Nanobody variants against a YolD-like protein

The surface covered by this nanobody was mainly one helix of its target, a YolD-like family protein from Bacillaceae. The helix presented acidic side chains beside hydrophobic ones, and neighboring parts of the fold extended the nonpolar patch. All structures and binding outcomes described here were computed, not measured.

Target sequence: MAIRDRGKIKWAAAYLQPEQAKMQRDLWLDTERIRKPIIDEHQAEEFDLRIIYSMEYNHSVKLTVWDDGFIHDINGRVHYVDPITHKLHIEVKPGEFERVAFDSVVGVKVVD

Starting nanobody: QVQLVESGGALVQPGGSLRLSCAASGFTGLFAYSRWYRQAPGKEREWVAGIDFLRGLTSYEDSVKGRFTISRDDARNTVYLQMNSLKPEDTAVYYCAKVAPEIPDEKYIYWGQGTQVTVSS

A model of the two together, with the target as the first chain:
């Protein structure tokens, strides 16, 4: 390894092993995964009614989504429900959409 | 004013087929669920089949599984019941019901007036 001096950017040993750092992050993420919350028939009906209500009356929703062991929220307006792919199309910003697998939704809250 | 109109009921021979339709008018929103019920003379109304809007899941009463198919056409706001291999025991008035939210934690059920299906030699 050659180190250049006098005004050049130097490579420092401190950034060595990006692949090892990724492996350690991946192992840490595996320990933080949770199992998918169980949604019973009554909860599923409540979520469906809330989604339909929000579409009918043009409210935003907060969707709680489980993805590969992790929970996160998606906020926006339900634009379209795709019956072929089974995905919700959520407008999170004007003209910007996210696609959410319906079976990944573990919570629904109608906002305003 | 929301109205559900069933159609397609007829007199048919055993082994025959019918397709029932349920069209909604006066409603511009979305229905969460659509269901078919039937009531034979002297019996209580019983559930036959259902389809939900979001999941597209269909479900059937045991005696009609494999013979009846529920489907929908969202562009026409219509739900169908394809009935094959009809039996005399399928004779009934068939009712369409559709469910929509009234407020976040309450629902409203709309009913049609029914269509007569008669399976007889």
């Amino acid at each position: 390894m050659a180190i250049r001096d006098r005004g050049k950017i130097k490579w420092a040993a401190a950034y060595l092993q990006p692949e090892q750092a990724k492996m350690q992050r991946d192992l840490w993420l595996d320990t933080e995964r949770i199992r998918k919350p169980i949604i019973d028939e009554h909860q599923a009906e409540e979520f469906d009614l809330r989604i339909i209500y929000s579409m009918e009356y043009n409210h935003s929703v907060k969707l709680t989504v489980w993805d590969d062991g992790f929970i996160h929220d998606i906020n926006g307006r339900v634009h379209y429900v795709d019956p072929i792919t089974h995905k919700l199309h959520i407008e999170v910003k004007p003209g910007e959409f996210e696609r959410v697998a319906f079976d990944s939704v573990v919570g629904v809250k109608v906002v305003d | 004013q929301v109205q559900l109109v069933e159609s397609g009921g007829a007199l048919v021979q055993p082994g025959g087929s019918l397709r029932l339709s349920c069209a909604a008018s006066g409603f511009t929103g979305l229905f969460a669920y659509s269901r078919w019920y039937r009531q034979a003379p002297g019996k209580e109304r019983e559930w036959v089949a259902g389809i939900d809007f979001l999941r597209g899941l269909t479900s059937y009463e045991d005696s009609v599984k494999g013979r009846f198919t529920i489907s929908r056409d969202d562009a026409r706001n219509t739900v169908y019941l394809q009935m094959n291999s009809l039996k005399p025991e399928d004779t009934a008035v068939y009712y369409c019901a559709k469910v929509a939210p009234e407020i976040p934690d309450e629902k409203y059920i709309y009913w049609g007036q029914g269509t007569q299906v008669t399976v007889s030699s």

Residues are numbered sequentially along each chain, not by an antibody scheme. At the start, the binder's CDR1 placed L30 against target I52 and M55, and Y33 against target E45. In CDR2, F53 and L54 covered a patch including target I52, V81 and F102, while D52 and R55 lay near target D48. In CDR3, P101 and P104 met target Y53, and K107 paired with target E45. Each variant was compared with the baseline, the best design up to that point. All mutations were in the binder.

Variant 1, Y33->A, ranked better and became the baseline. The tyrosine had rested on target E45, which alanine only grazed. Binder R35 now formed a salt bridge with that glutamate, and binder A32 settled against target D48 and L49. Removing the ring may have let its neighbors approach the helix, outweighing the loss of binder R55's salt bridge to target D48 and some packing by binder L54.

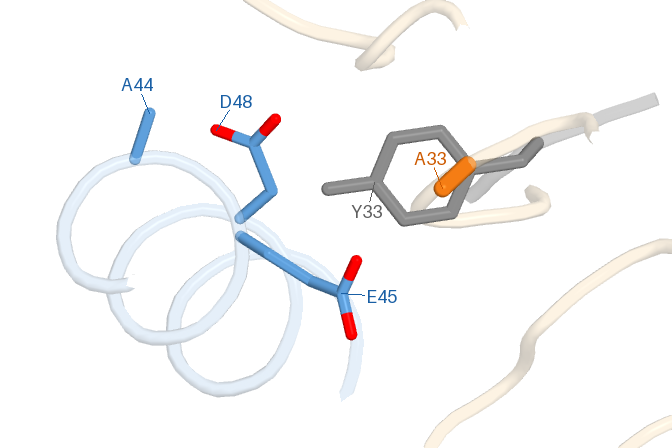
Y33->A is shown near target A44, E45 and D48, with the old side chain gray, the new one orange and target residues blue. Dashes in these pictures mark polar contacts in a single prediction; the description keeps to bonds found in a majority of the models.

With L30->M + R55->Y + K107->N, variant 2, predicted binding was far weaker. In the baseline, L30 touched target I52 and M55, R55 hydrogen-bonded to the backbone of target F102 and V105, and K107 paired with target E45. No reliable pose emerged for the variant, so its contacts were unknown. Removing positive charges beside an acidic surface was one plausible cost.

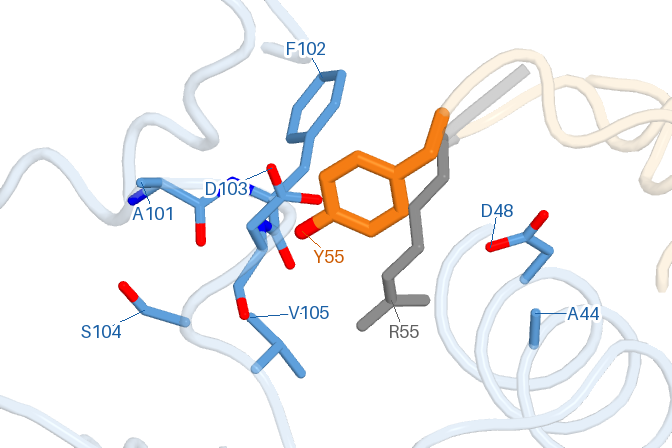
R55->Y is overlaid on the baseline's pose, beside target A44, D48 and A101 through V105.

Variant 3, D52->T + I103->G + P104->V, was expected to be a stronger binder, and all three mutations were carried forward. D52 had held a negative charge near target D48, whereas neutral threonine packed against target A44 and E45. Glycine gave up a marginal contact with target Y53, which valine still touched as proline had. The binder shifted, bringing its F31 onto target I52 and E56 and its R55 into a salt bridge with target D103, while its L30 and A32 lost packing. Relief of charge repulsion was a reasonable explanation, although the threonine was never tested alone.

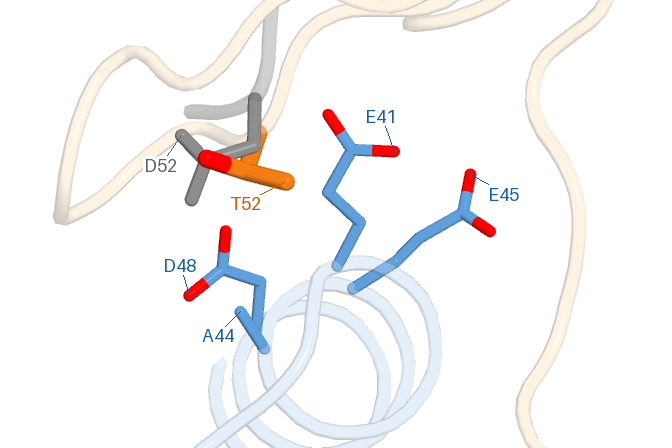
D52->T is shown with target E41, A44, E45 and D48.

Y110->F, variant 4, ranked about the same and was not kept. This CDR3 tyrosine had hydrogen-bonded to target Y57, while phenylalanine, lacking the hydroxyl, hardly reached it. The bond apparently contributed little, as often happens when water can satisfy the same groups.

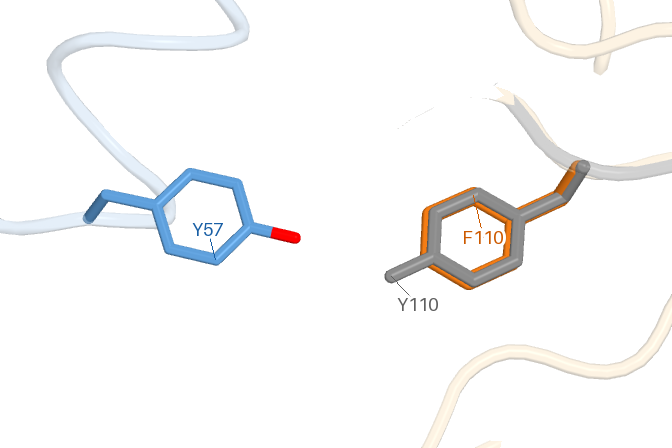
Y110->F is shown beside target Y57.

Variant 5, T52->R + R55->K + Y108->T, was predicted to destabilize the complex greatly. R52 gained a salt bridge to target D48 and a hydrogen bond to the backbone of target A44. K55 kept the bridge to target D103 but lacked arginine's bonds to the backbone of target F102 and V105. In CDR3, T108 lost the tyrosine's packing against target Y53 and Y57, and the pose moved. Lysine preserves charge without reproducing arginine's spread of hydrogen-bond donors, which may have been part of the cost.

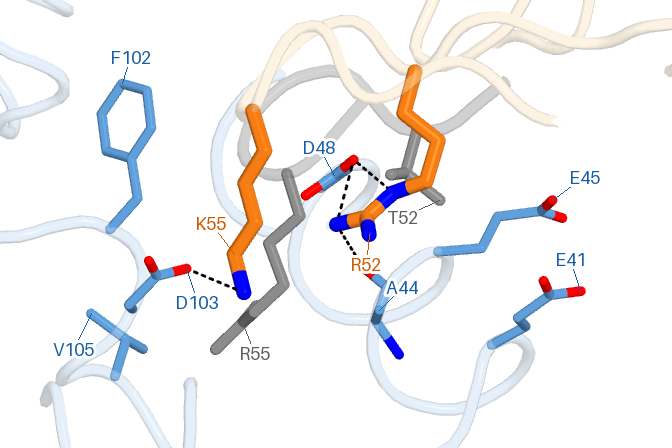
R55->K and T52->R appear among target A44, D48, F102, D103 and V105.

Predicted binding was essentially unchanged by L57->W in variant 6, so the baseline stood. The CDR2 leucine had only brushed target A44, whereas tryptophan spread across target I39, D40, E41 and A44. Meanwhile binder F31 lost its contacts with target I52 and E56, so a gain in one loop may have been offset in another.

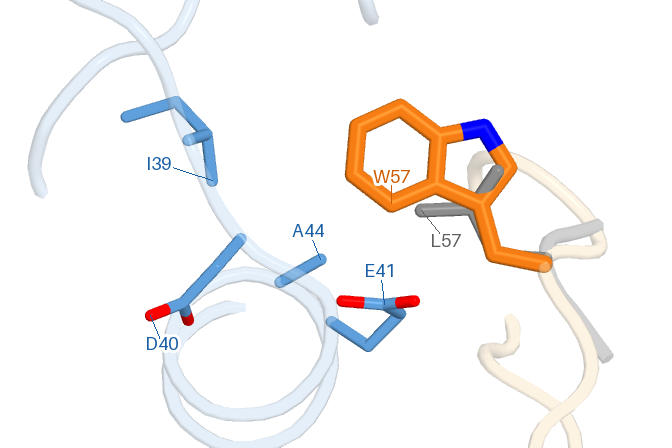
L57->W is shown with target I39, D40, E41 and A44.

Variant 7, L54->H, ranked worse. Leucine had lain against target D48, L88 and F102. Histidine kept the backbone hydrogen bond to target D48 and added one from its side chain, but exchanged target L88 for I51 and V81. A polar ring probably suited this largely hydrophobic patch less well, since burying polar atoms means stripping away their water.

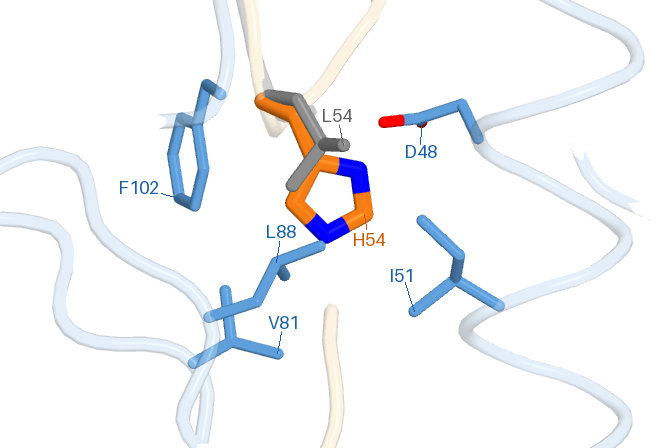
L54->H appears with target D48, I51, V81, L88 and F102.

Variant 8, L30->F + R55->F + K107->F, was expected to be a much weaker binder. Each ring found a partner: F30 met target I52, F55 met target A44, F47 and V105, and F107 met target L49. However, R55's hydrogen bonds and salt bridge were gone, and the shifted pose separated binder K98 from target E56. The added nonpolar contact seemed a poor substitute for those polar interactions.

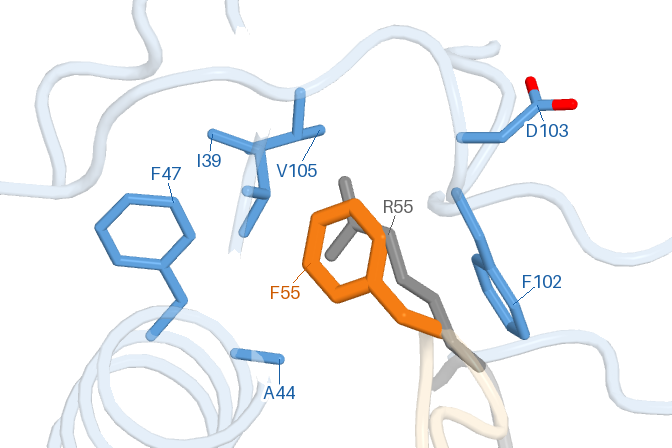
R55->F is shown among target I39, A44, F47, F102, D103 and V105.

The single mutation L54->R, variant 9, made predicted binding far weaker. Arginine formed a salt bridge with target D48 and a hydrogen bond to the backbone of target F102, but lost leucine's contact with target L88. Binder F31 also left target E56. Together with the histidine result, this suggested that position 54 needed a nonpolar fit more than extra polar bonds, even with an acid close by.

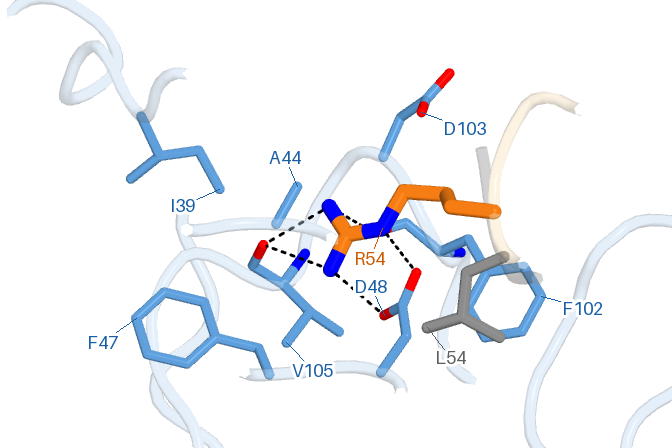
L54->R is shown with target I39, A44, F47, D48, F102, D103 and V105.

Variant 10, V104->R, was predicted to stabilize the complex and became the baseline. Like valine, arginine lay against target Y53. The pose shifted, returning binder L30 to target I52 and binder A32 to target D48 and L49, while binder F31 lost its packing and binder K98 its bridge to target E56. Arginine can interact favorably with an aromatic ring and may have suited the acidic surroundings, but its own contacts did not clearly explain the gain.

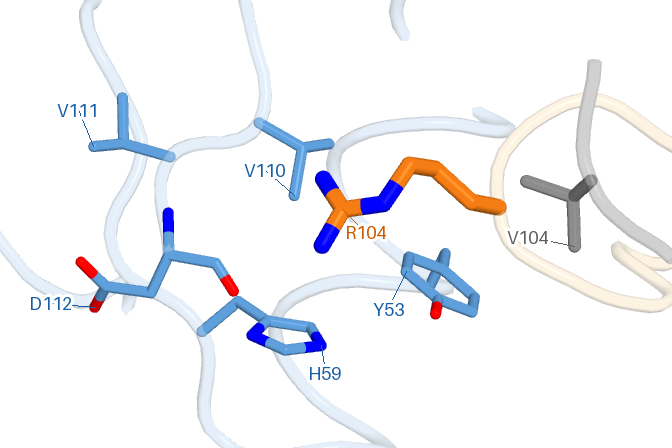
V104->R appears near target Y53, H59, V110, V111 and D112.

F31->G + V99->F + A100->V, variant 11, ranked far worse. Binder positions 31 and 100 remained at the fringe of target I52 and L49, respectively, and the new CDR3 phenylalanine pressed against target E45. Binder A32 lost its packing against target D48 and L49. A more flexible CDR1 or a bulkier CDR3 could have disturbed that close approach, but the effects could not be separated.

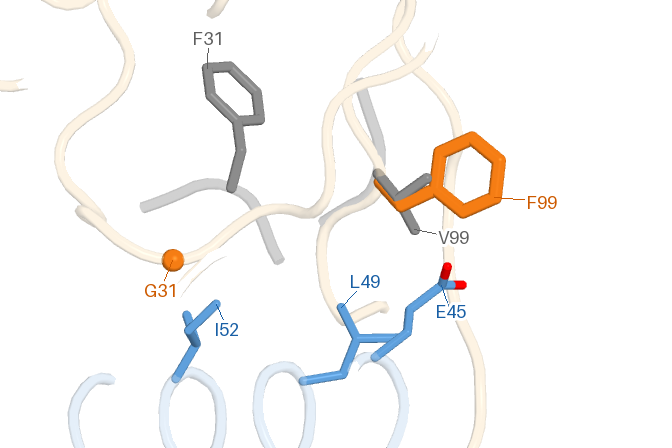
V99->F and F31->G are shown with target E45, L49 and I52.

Predicted binding was weaker for variant 12, R104->L. Leucine still touched target Y53, but the pose changed, and binder A32 and A33 lost their packing against the helix. Recovering the bridge from binder K98 to target E56 evidently did not compensate. Arginine had now outranked both valine and leucine, suggesting that hydrophobic contact with the tyrosine was only part of this position's role.

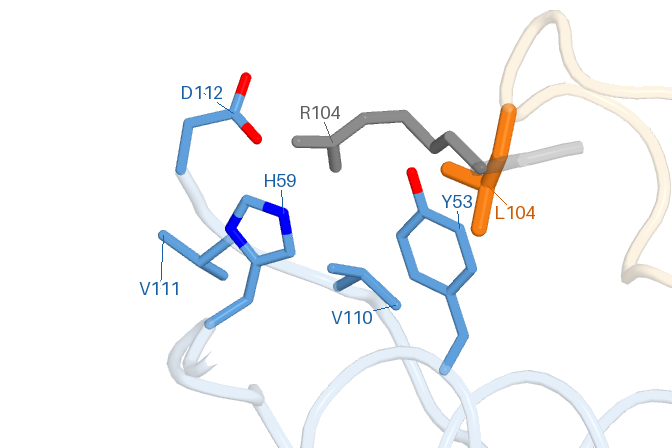
R104->L appears near target Y53, H59, V110, V111 and D112.

Variant 13, A32->G + S59->G + P101->M, was predicted to destabilize the complex severely. Without its methyl group, residue 32 only skimmed target D48 and L49. M101 retained target L49 and Y53 but lost proline's contact with I52, while position 59 in CDR2 stayed marginal to target E41. Binder R55 also lost its bridge to target D103. Adding glycines while removing a proline probably loosened the loops as well as thinning their packing.

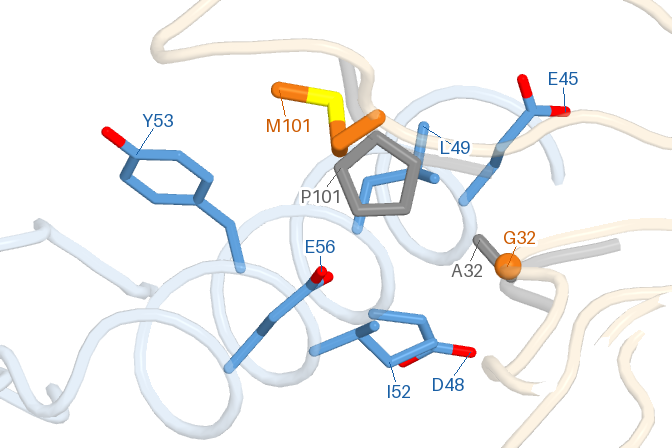
P101->M and A32->G are shown with target E45, D48, L49, I52, Y53 and E56.

Variant 14, F53->Y + R55->F + R104->P, ranked much worse. Y53 of the binder kept its backbone hydrogen bond to target D48 but lost phenylalanine's packing against target I52 and V81. F55 lay against target A44, F47, F102 and V105 without arginine's polar bonds, and P104 touched target Y53 and V110. The CDR2 losses seemed the likelier cause, though neither mutation was isolated.

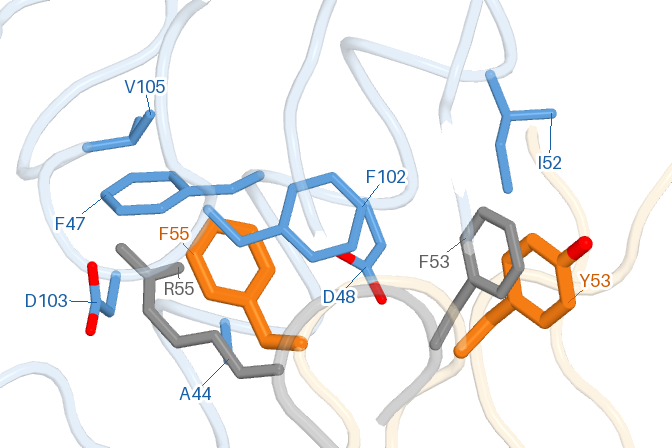
R55->F and F53->Y appear among target A44, F47, D48, I52, F102, D103 and V105.

A far weaker binder was expected from A32->L + R55->Y + S59->R, variant 15. Leucine made no consistent contact where alanine had fitted against target D48 and L49. Tyrosine hydrogen-bonded to the backbone of target D103 and V105 but could not form a salt bridge, and R59 reached target E41 and H42. The pose shifted, with binder L30 and A33 losing their packing, perhaps because leucine was too large for the space beside the helix.

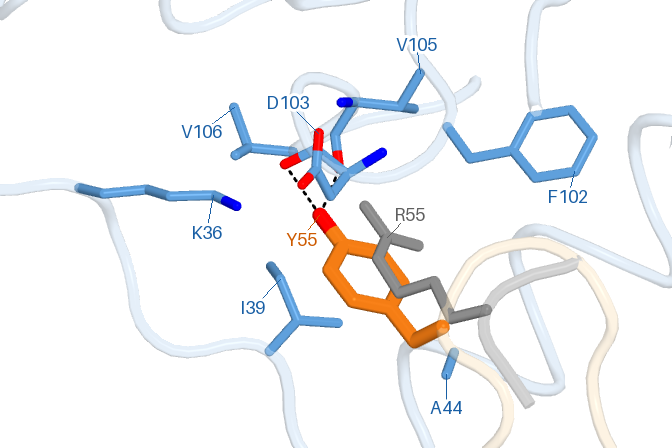
R55->Y is shown with target K36, I39, A44, F102, D103, V105 and V106.

Variant 16, L30->I + A100->T + R104->P, ranked about level with the baseline and was not adopted. I30 still met target I52, T100 remained at the edge of target L49, and P104 rested on target Y53. Binder D105 gained a salt bridge to target R50, while binder R55 lost its bonds to target F102 and D103. These changes may have balanced, and they indicated that arginine was not the only workable residue at 104.

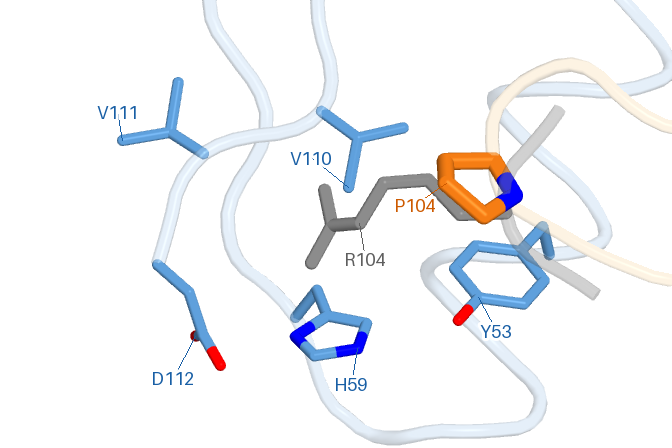
R104->P appears near target Y53, H59, V110, V111 and D112.

The best design overall was variant 10, which ranked far better than the start and had a confidently predicted interface. Relative to the start, it carried Y33->A + D52->T + I103->G + P104->R.

Final nanobody: QVQLVESGGALVQPGGSLRLSCAASGFTGLFAASRWYRQAPGKEREWVAGITFLRGLTSYEDSVKGRFTISRDDARNTVYLQMNSLKPEDTAVYYCAKVAPEGRDEKYIYWGQGTQVTVSS

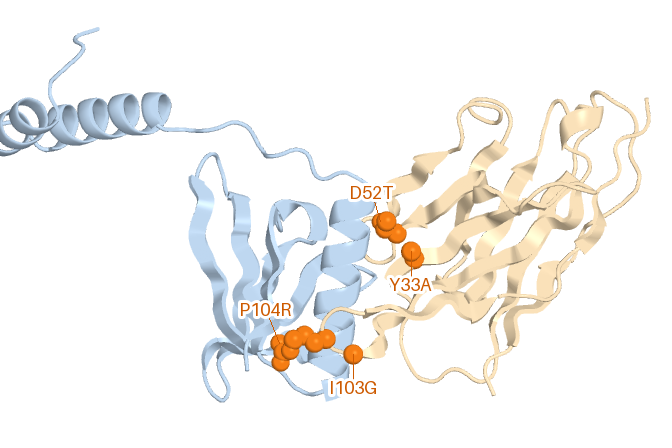
The whole final complex is shown with the target pale blue, the binder pale orange and side chains that differ from the start as orange spheres.

Taken together, the predictions favored small binder side chains against the target helix. Alanine outranked tyrosine at 33, with binder R35 and K107 pairing with target E45. Alanine at 32 fitted against target D48 and L49, and combinations containing glycine or leucine there fared poorly. In CDR3, the favored design kept P101 against target L49, I52 and Y53. At 104, arginine was preferred to valine or leucine, although proline was tolerated in one combination.

In CDR2, the predictions favored neutral threonine at 52, phenylalanine at 53 against target I52 and V81, and leucine at 54 against target L88 and F102. They also favored arginine at 55, reaching the target backbone and D103: every variant that replaced it ranked far worse, though each carried other mutations too. The changes to avoid, by these predictions, were polar side chains at 54 and, less certainly, an acid at 52 or aromatic bulk in place of R55's polar bonds.